# Interface mutations in a minibinder against a Pseudomonas DUF3077 protein

The target is a DUF3077 domain-containing protein from Pseudomonas, possibly represented here by a single domain. Its binding site is a largely helical surface on which hydrophobic side chains lie among charged ones.

Target sequence: MVASENISEMTMKKLVPDPPVTDLTYQAAKSQATQVMDILSNTILQYLDAEAPDLRSTLLENMSTQTALLHALLAHIKAQEAQA

The binder has 84 residues and meets this surface with two helices and their connecting loop.

Starting binder sequence: MSSEEERDEEEIEKFKEKIIEILKIFKEKLSNDEFNLDELEYLIQILKDIASIQNFIFERREERRRRRRERRERRERRRRRRRR

Backbone model:
Amino acid sequence: MVASENISEMTMKKLVPDPPVTDLTYQAAKSQATQVMDILSNTILQYLDAEAPDLRSTLLENMSTQTALLHALLAHIKAQEAQA
Amino acid sequence: MSSEEERDEEEIEKFKEKIIEILKIFKEKLSNDEFNLDELEYLIQILKDIASIQNFIFERREERRRRRRERRERRERRRRRRRR
């Protein structure tokens, strides 16, 4: 049996970039936004099946972090597009 | 499983399928540079709605499980009294 909680935690750590979003190139930011959207989508689907209260709480925190990161990435992407 | 439970589970699956379709649309918008901050706000509202719906679904499932356990326990207590 796959331990889906462990997989989600590993994926969550990879979503948080070490450098600030504003240091990313345009292409890197777009690649990260795509990756964040994919992981957010998977987190939402996991939440729809989650019954354990601790798991549900963790998944909600993950979604909050993922949307905040996506927001920062989108703001950076759109700022770079306006400069082009 | 009762007819009400079968109907509820079908509705939950249809809801999940609709969420999957919405997420595909957002991913397409992102890859086409059509996913702006307005779309992110809409996604955040959808997440809030999902949390509310999922809490309702979970509560209904737990109430049904509790009622089944109570009926079984009442039947078992009656059977033990008759066998004396």

All structures are modeled rather than measured, so every effect on binding is a prediction. Each round mutates the current lead, initially the starting design, and is judged against it.

## Round 1: I19F + D33M + I44S

Binder I19 in helix 1 rests against target L48, loop residue D33 forms a salt bridge with target K30, and binder I44 in helix 2 contacts target T67. The combination is predicted to be strongly deleterious and is dropped. The variant cannot be placed reliably on the target. Losing a charge pair and a hydrophobic side chain together may be responsible.

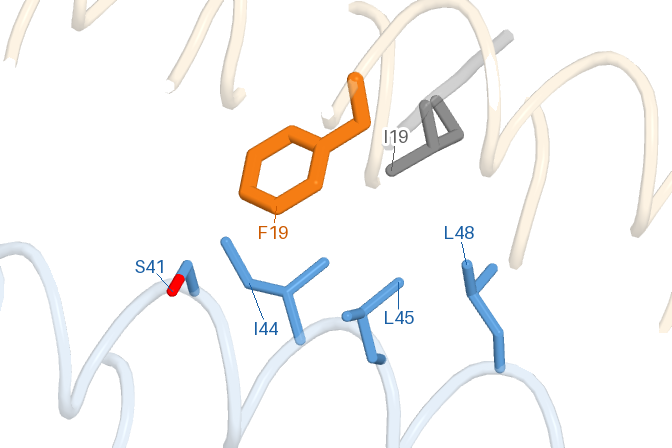
I19F near target S41, I44, L45 and L48, with the old side chain in gray, the new one in orange and target residues in blue. These views use one predicted model apiece and draw its polar contacts as dashes; a bond that most other predictions lack is treated as absent in the text.

## Round 2: F15Y + N55I + F58W

F15 in binder helix 1 contacts target L48. In helix 2, N55 hydrogen-bonds to target R56 and F58 grazes target E51. These mutations are predicted to diminish binding sharply, and the current lead stands. Y15 makes no lasting contact, I55 lies against target Y47, and W58 remains marginal. Binder K27 also loses its salt bridge to target D38, so the losses probably outweigh the new packing.

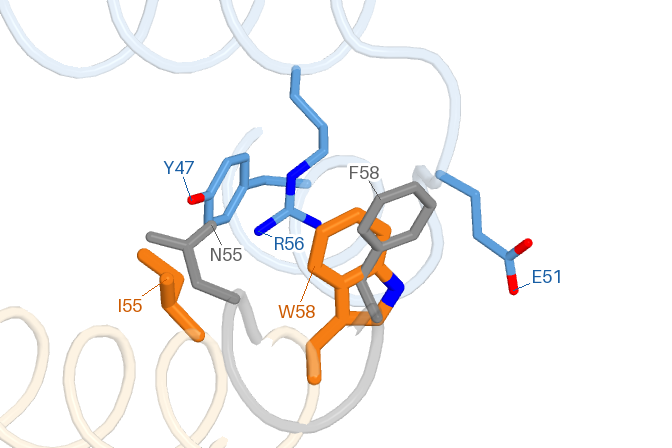
N55I and F58W beside target Y47, E51 and R56.

## Round 3: L23Y + F26A + K27E

Along binder helix 1, L23 sits against target S41, I44 and L45, F26 meets target M37, and K27 pairs with target D38. The set is predicted to be highly deleterious and is discarded. No dependable binding mode emerges. Alanine plausibly gives up packing against the methionine, while glutamate may repel the aspartate.

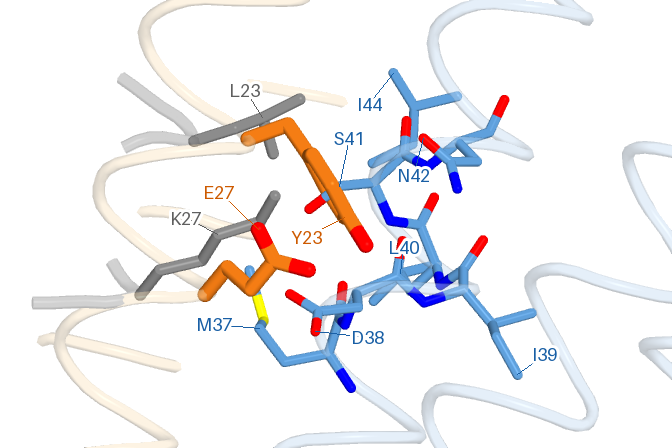
L23Y and K27E overlaid on the earlier pose, near target M37, D38, S41 and I44.

## Round 4: L40V + I50Y + Q54I

In binder helix 2, L40 contacts target L70, H71 and L74, and I50 contacts target Y47 and L48. Binder Q54 touches that tyrosine and hydrogen-bonds to the backbone of target L48. The changes are predicted to diminish binding and are not kept. V40 reaches only target L74, Y50 disengages, and I54 retains target Y47 without the hydrogen bond. Reduced coverage of the site is a likely cause.

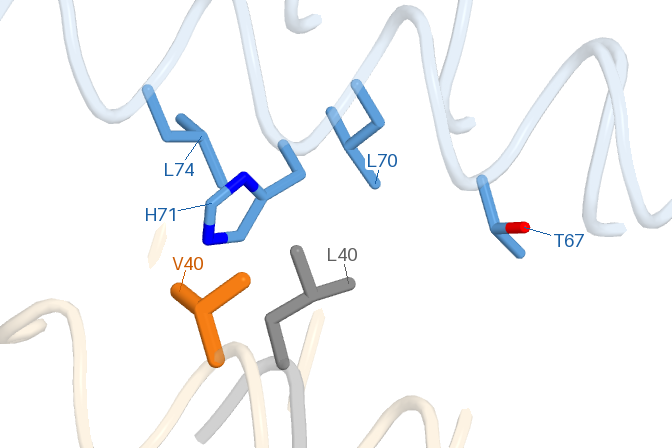
L40V with target T67, L70, H71 and L74.

## Round 5: R61W

R61, farther along binder helix 2, only brushes target E51. Tryptophan here is predicted to be strongly deleterious, leaving the current lead in place. W61 finds no stable partner, while binder F58 gains target R56 and binder L30 loses target A33. The contacts do not explain so large an effect, although weaker attraction to the glutamate could contribute.

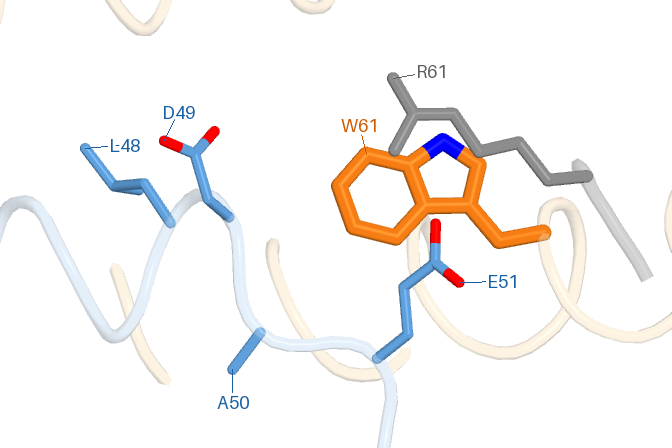
R61W near target L48, D49, A50 and E51.

## Round 6: I25L + K27A + Q54H

Binder I25 in helix 1 has no persistent contact, K27 pairs with target D38, and Q54 engages target Y47 and L48. Together the mutations are predicted to diminish binding greatly, and the variant is set aside. Its position on the target is uncertain. Alanine cannot form the salt bridge, but this round does not separate the three effects.

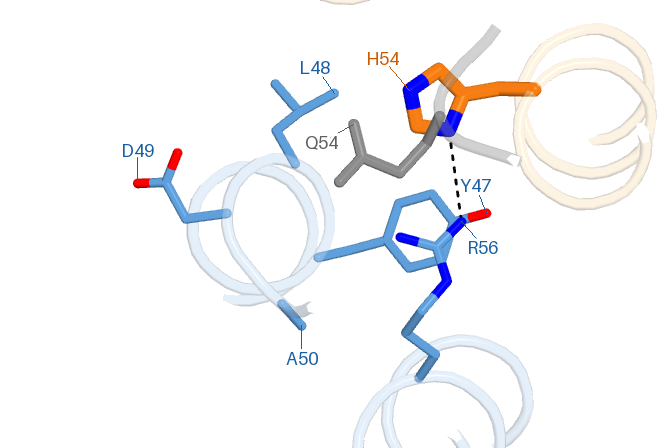
Q54H alongside target Y47, L48 and R56.

## Round 7: L37V + A51V + R84A

In binder helix 2, L37 contacts target L74 and A51 scarcely reaches target Y47 and L60. The binder's terminal R84 has no regular partner. The combination is predicted to boost binding and becomes the current lead.

The pose shifts, bringing V37 against target L74, I77 and K78, and V51 against target Y47. Binder D38 now forms a salt bridge with target K78, which loses its hydrogen bond to binder N36. Binder L30 and F35 gain target T34 and K30, respectively, while binder F15 leaves target L48. A smaller side chain at 37 and a larger one at 51 may seat the helix more snugly, though neither is tested alone.

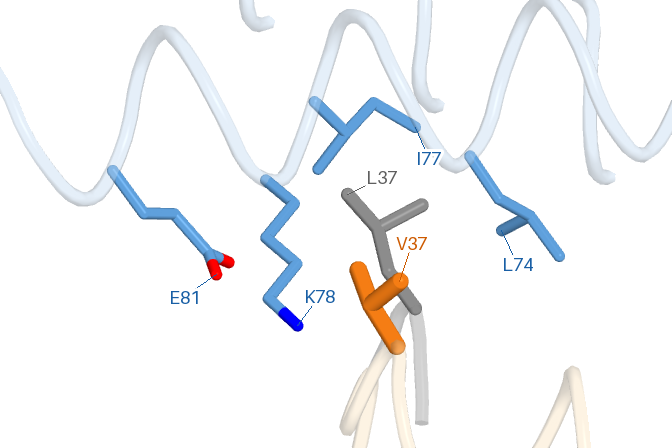
L37V with target L74, I77, K78 and E81, the old binder overlaid on the new pose.

## Round 8: L40E + I44L + L47F

Binder L40 now contacts target L74, binder I44 meets target L70 and H71, and binder L47 rests on target I44. Mutating this stretch of helix 2 is predicted to be severely deleterious, so the current lead is retained. E40 still touches target L74, L44 only skims target T67 and H71, and F47 loses contact. A carboxylate beside leucine and looser packing probably both carry a cost.

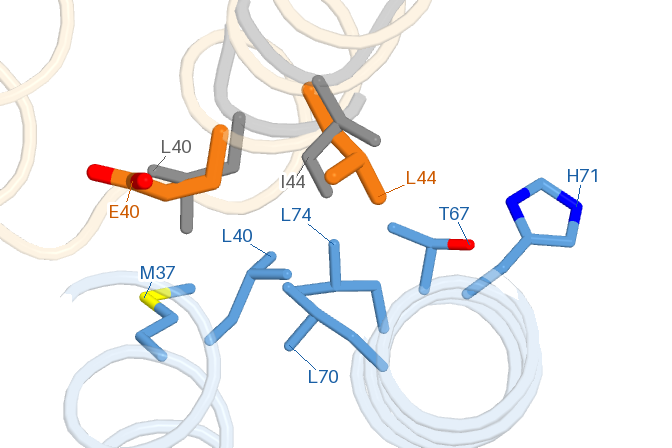
I44L and L40E near target T67, L70, H71 and L74.

## Round 9: Q54H

In the current lead, binder Q54 hydrogen-bonds to target Y47 and R56 and touches target L48. Histidine is predicted to be beneficial and is carried forward. H54 keeps a hydrogen bond to target Y47 and packs against both that ring and target L48. Binder E59 gains a salt bridge to target R56, while binder N55 loses a hydrogen bond to target Y47.

The imidazole likely suits this spot because it combines a flat packing face with polar nitrogens. The result suggests that the companion mutations, or the earlier pose, account for round 6.

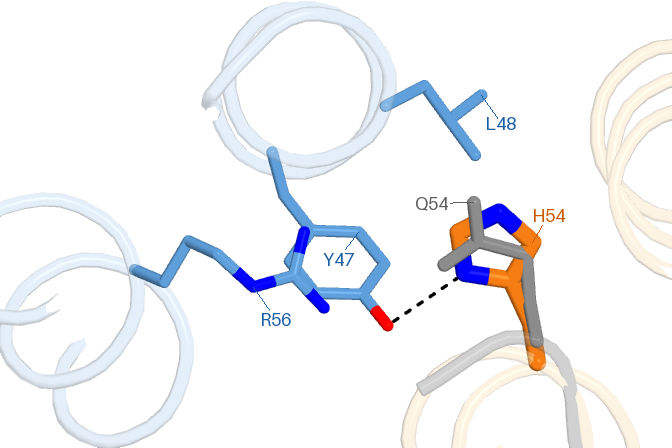
Q54H beside target Y47, L48 and R56.

## Round 10: R81N

R81 lies near the end of binder helix 2 and does not engage the target. Its mutation is predicted to be neutral and is not adopted. N81 is equally uninvolved, which probably explains the result.

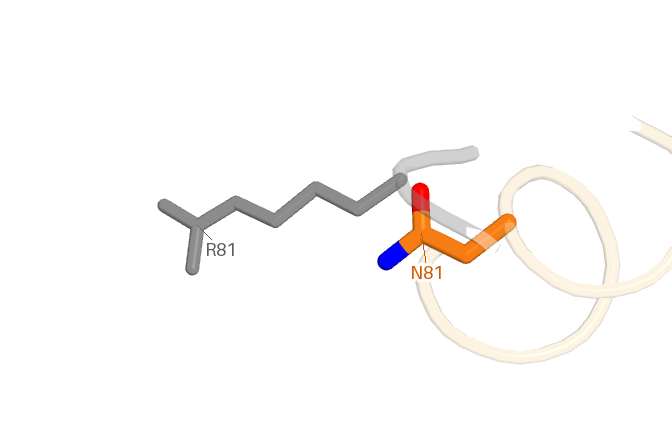
R81N, with no target residue close enough to draw.

## Round 11: R78E

Binder R78, in the same arginine-rich stretch, also lacks a target partner. Reversing its charge leaves predicted binding about the same, and the current lead stays. E78 forms no lasting contact, suggesting that this charge matters little.

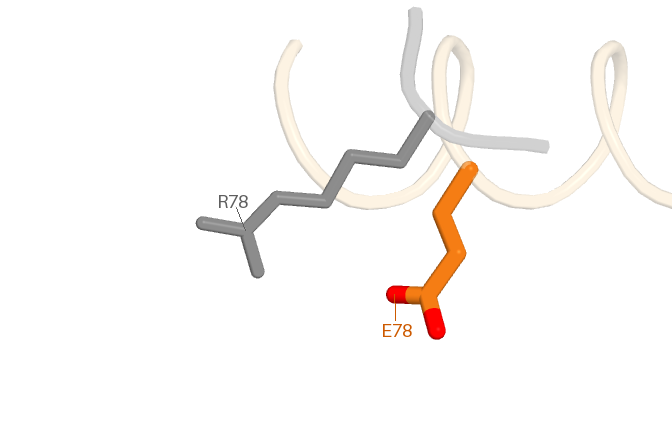
R78E in an overlay of the two binders, with no target residue nearby.

## Round 12: E11Q + L23Q + N55K

Binder E11 in helix 1 is outside the interface, L23 contacts target S41, I44 and L45, and N55 hydrogen-bonds to target Y47 and R56. The set is predicted to be neutral and is not retained. Q11 stays free, Q23 hydrogen-bonds to target D38 and S41, and K55 only grazes the former partners of N55. These polar bonds, with new packing by binder K16 and I19, may offset the losses.

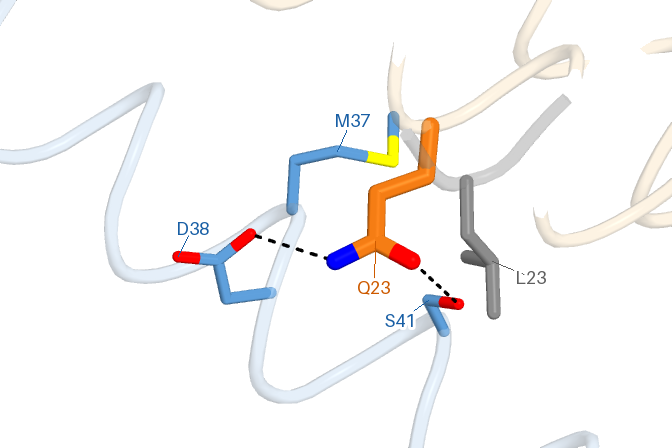
L23Q with target M37, D38 and S41, the old binder overlaid on the new pose.

## Round 13: L30Q + I44T + H54I

L30 in binder helix 1 covers target A33, T34 and M37. Binder I44 contacts target L70 and H71, and H54 engages target Y47 and L48. The mutations are predicted to diminish binding substantially and are dropped. In a shifted pose, Q30 meets target T34 and D38, T44 meets target L70 and L74, and I54 meets target I44, Y47 and M63. More polar packing surfaces and the missing histidine hydrogen bond are plausible causes.

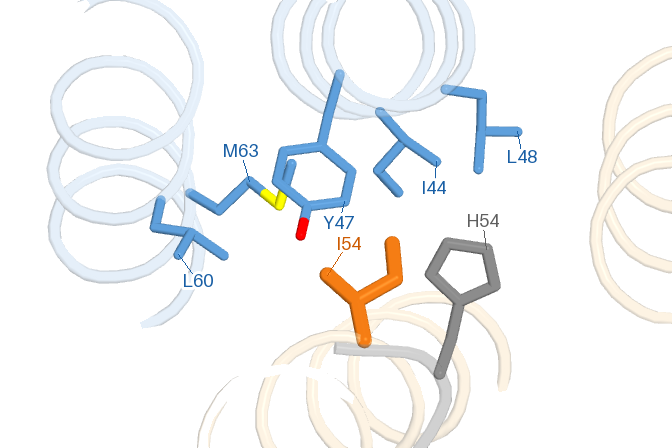
H54I among target I44, Y47, L48, L60 and M63.

## Round 14: F26K + L30W + F58K

Binder F26 spans target M37 and L70, L30 covers target A33, T34 and M37, and F58 lies against target E51 and R56. This variant is predicted to be strongly deleterious and is discarded. No reliable complex is obtained. Charge at 26 and bulk at 30 may both disrupt the fit around the target methionine.

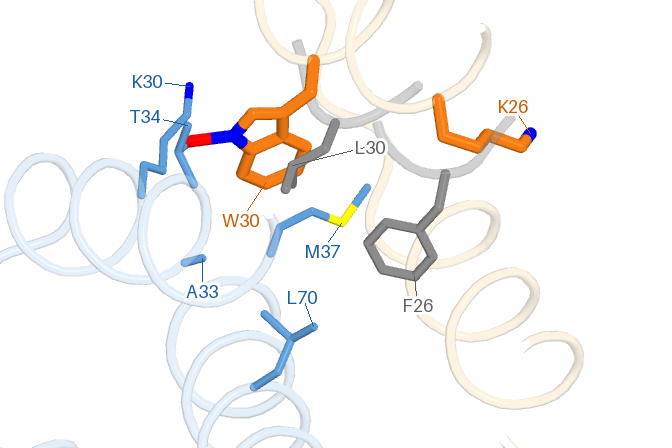
L30W and F26K near target A33, T34, M37 and L70.

## Round 15: L30Y + L40D + I44H

Binder L30 adjoins target A33, T34 and M37, while binder L40 and I44 together cover target L70, H71 and L74. Replacing all three is predicted to diminish binding steeply, and the current lead stands. The modeled placement is too uncertain to assign contacts. Putting polar or charged groups against this mostly nonpolar surface is probably unfavorable.

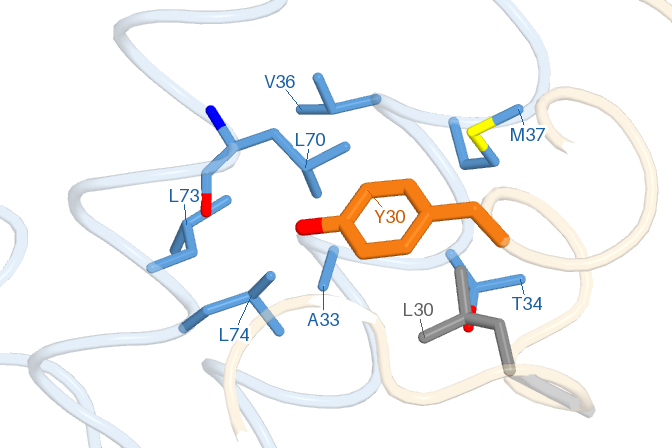
L30Y overlaid on the earlier pose, near target A33, T34, M37, L70 and L74.

## Round 16: F35L + K48Q + N55K

Binder loop residue F35 touches target K30 and I77. In helix 2, K48 contacts target T67 and N55 hydrogen-bonds to target Y47 and R56. The predicted effect is neutral, and the mutations are not kept. L35 preserves both contacts, Q48 nearly loses its partner, and K55 meets target L60. A restored salt bridge between binder K27 and target D38 may help compensate for lost hydrogen bonds.

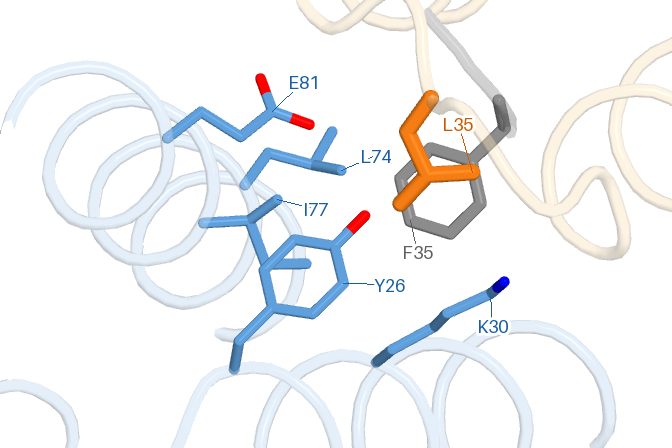
F35L with target Y26, K30, L74, I77 and E81.

## Round 17: D8Y

D8, early in binder helix 1, has no sustained contact with the target. Tyrosine is predicted to be neutral, so the current lead is unchanged. Y8 appears too distant to contribute, and the loss of contact between binder L30 and target A33 seems tolerable.

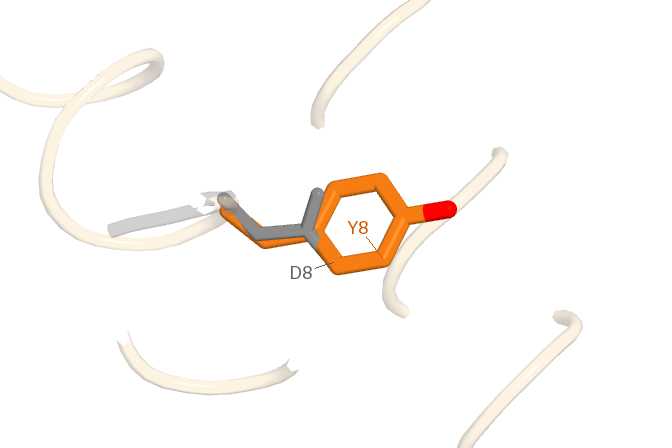
D8Y, with no target residue within drawing range.

## Round 18: R79D

R79 sits late in binder helix 2, clear of the interface. This charge reversal is predicted to be neutral and is not carried forward. D79 likewise has no partner, the likely reason it makes little difference.

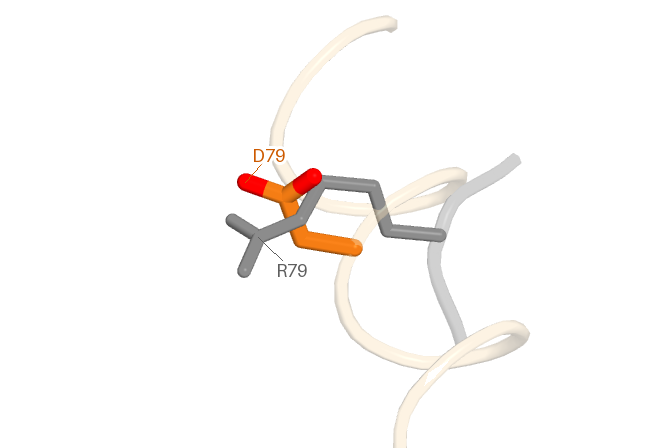
R79D in an overlay of the two binders, with no target residue in view.

## Round 19: E41Y

E41 in binder helix 2 leans against target L74. The mutation is predicted to be neutral, and the current lead remains. Y41 contacts target H71, L74 and A75 and hydrogen-bonds to that alanine's backbone, but binder V37 loses target I77. The gain and the loss may cancel.

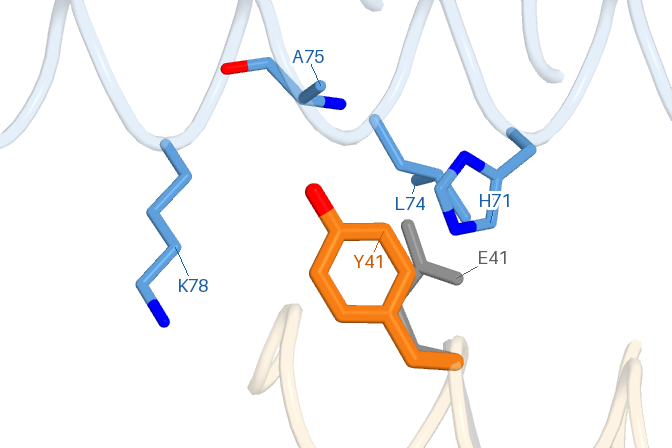
E41Y beside target H71, L74, A75 and K78.

## Final design: L37V + A51V + Q54H + R84A

The best design combines the mutations of rounds 7 and 9, which together are predicted to boost binding greatly over the start. Its interface is modeled with confidence.

Final binder sequence: MSSEEERDEEEIEKFKEKIIEILKIFKEKLSNDEFNVDELEYLIQILKDIVSIHNFIFERREERRRRRRERRERRERRRRRRRA

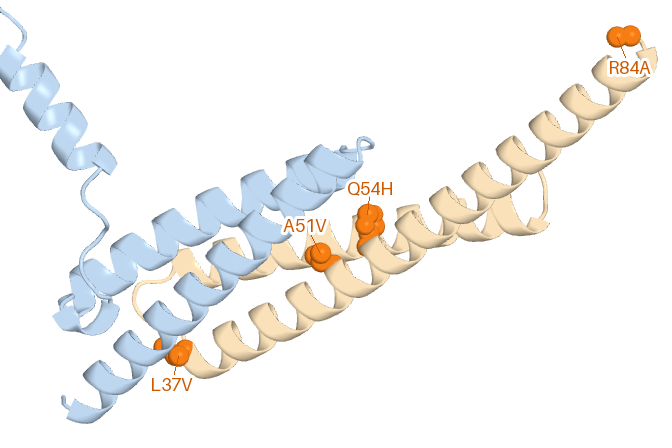
The final complex, with the target in pale blue, the binder in pale orange and the mutated side chains as orange spheres.

## What the predictions favor

The predictions favor a hydrophobic face of closely fitting side chains across both binder helices. In helix 1, I19 and I20 cover target L48, while F26 and L30 flank target M37. In helix 2, V37, L40 and I44 cover the target patch from L70 to K78, and L47 meets target I44. Target Y47 is well served by valine at binder position 51 and by histidine at 54, which both packs and hydrogen-bonds. Only the histidine's benefit is isolated, as the valines arrive together with R84A.

Complementary charges border this face: binder K16 pairs with target D49, binder D38 with target K78, and binder E59 with target R56. Within the combinations tried, the binder tolerates glutamine at 23, leucine at 35 and lysine at 55. Tyrosine at 41 adds contacts without predicted gain, and single changes at remote positions 8, 78, 79 and 81 have little effect.

The predictions argue against polar or charged replacements at binder positions 26, 30, 40 and 44, and against larger aromatics at 19, 30, 47 and 50, although this evidence comes entirely from combined mutations. They also favor keeping binder R61, where tryptophan alone is predicted to be strongly deleterious despite the arginine's marginal contact.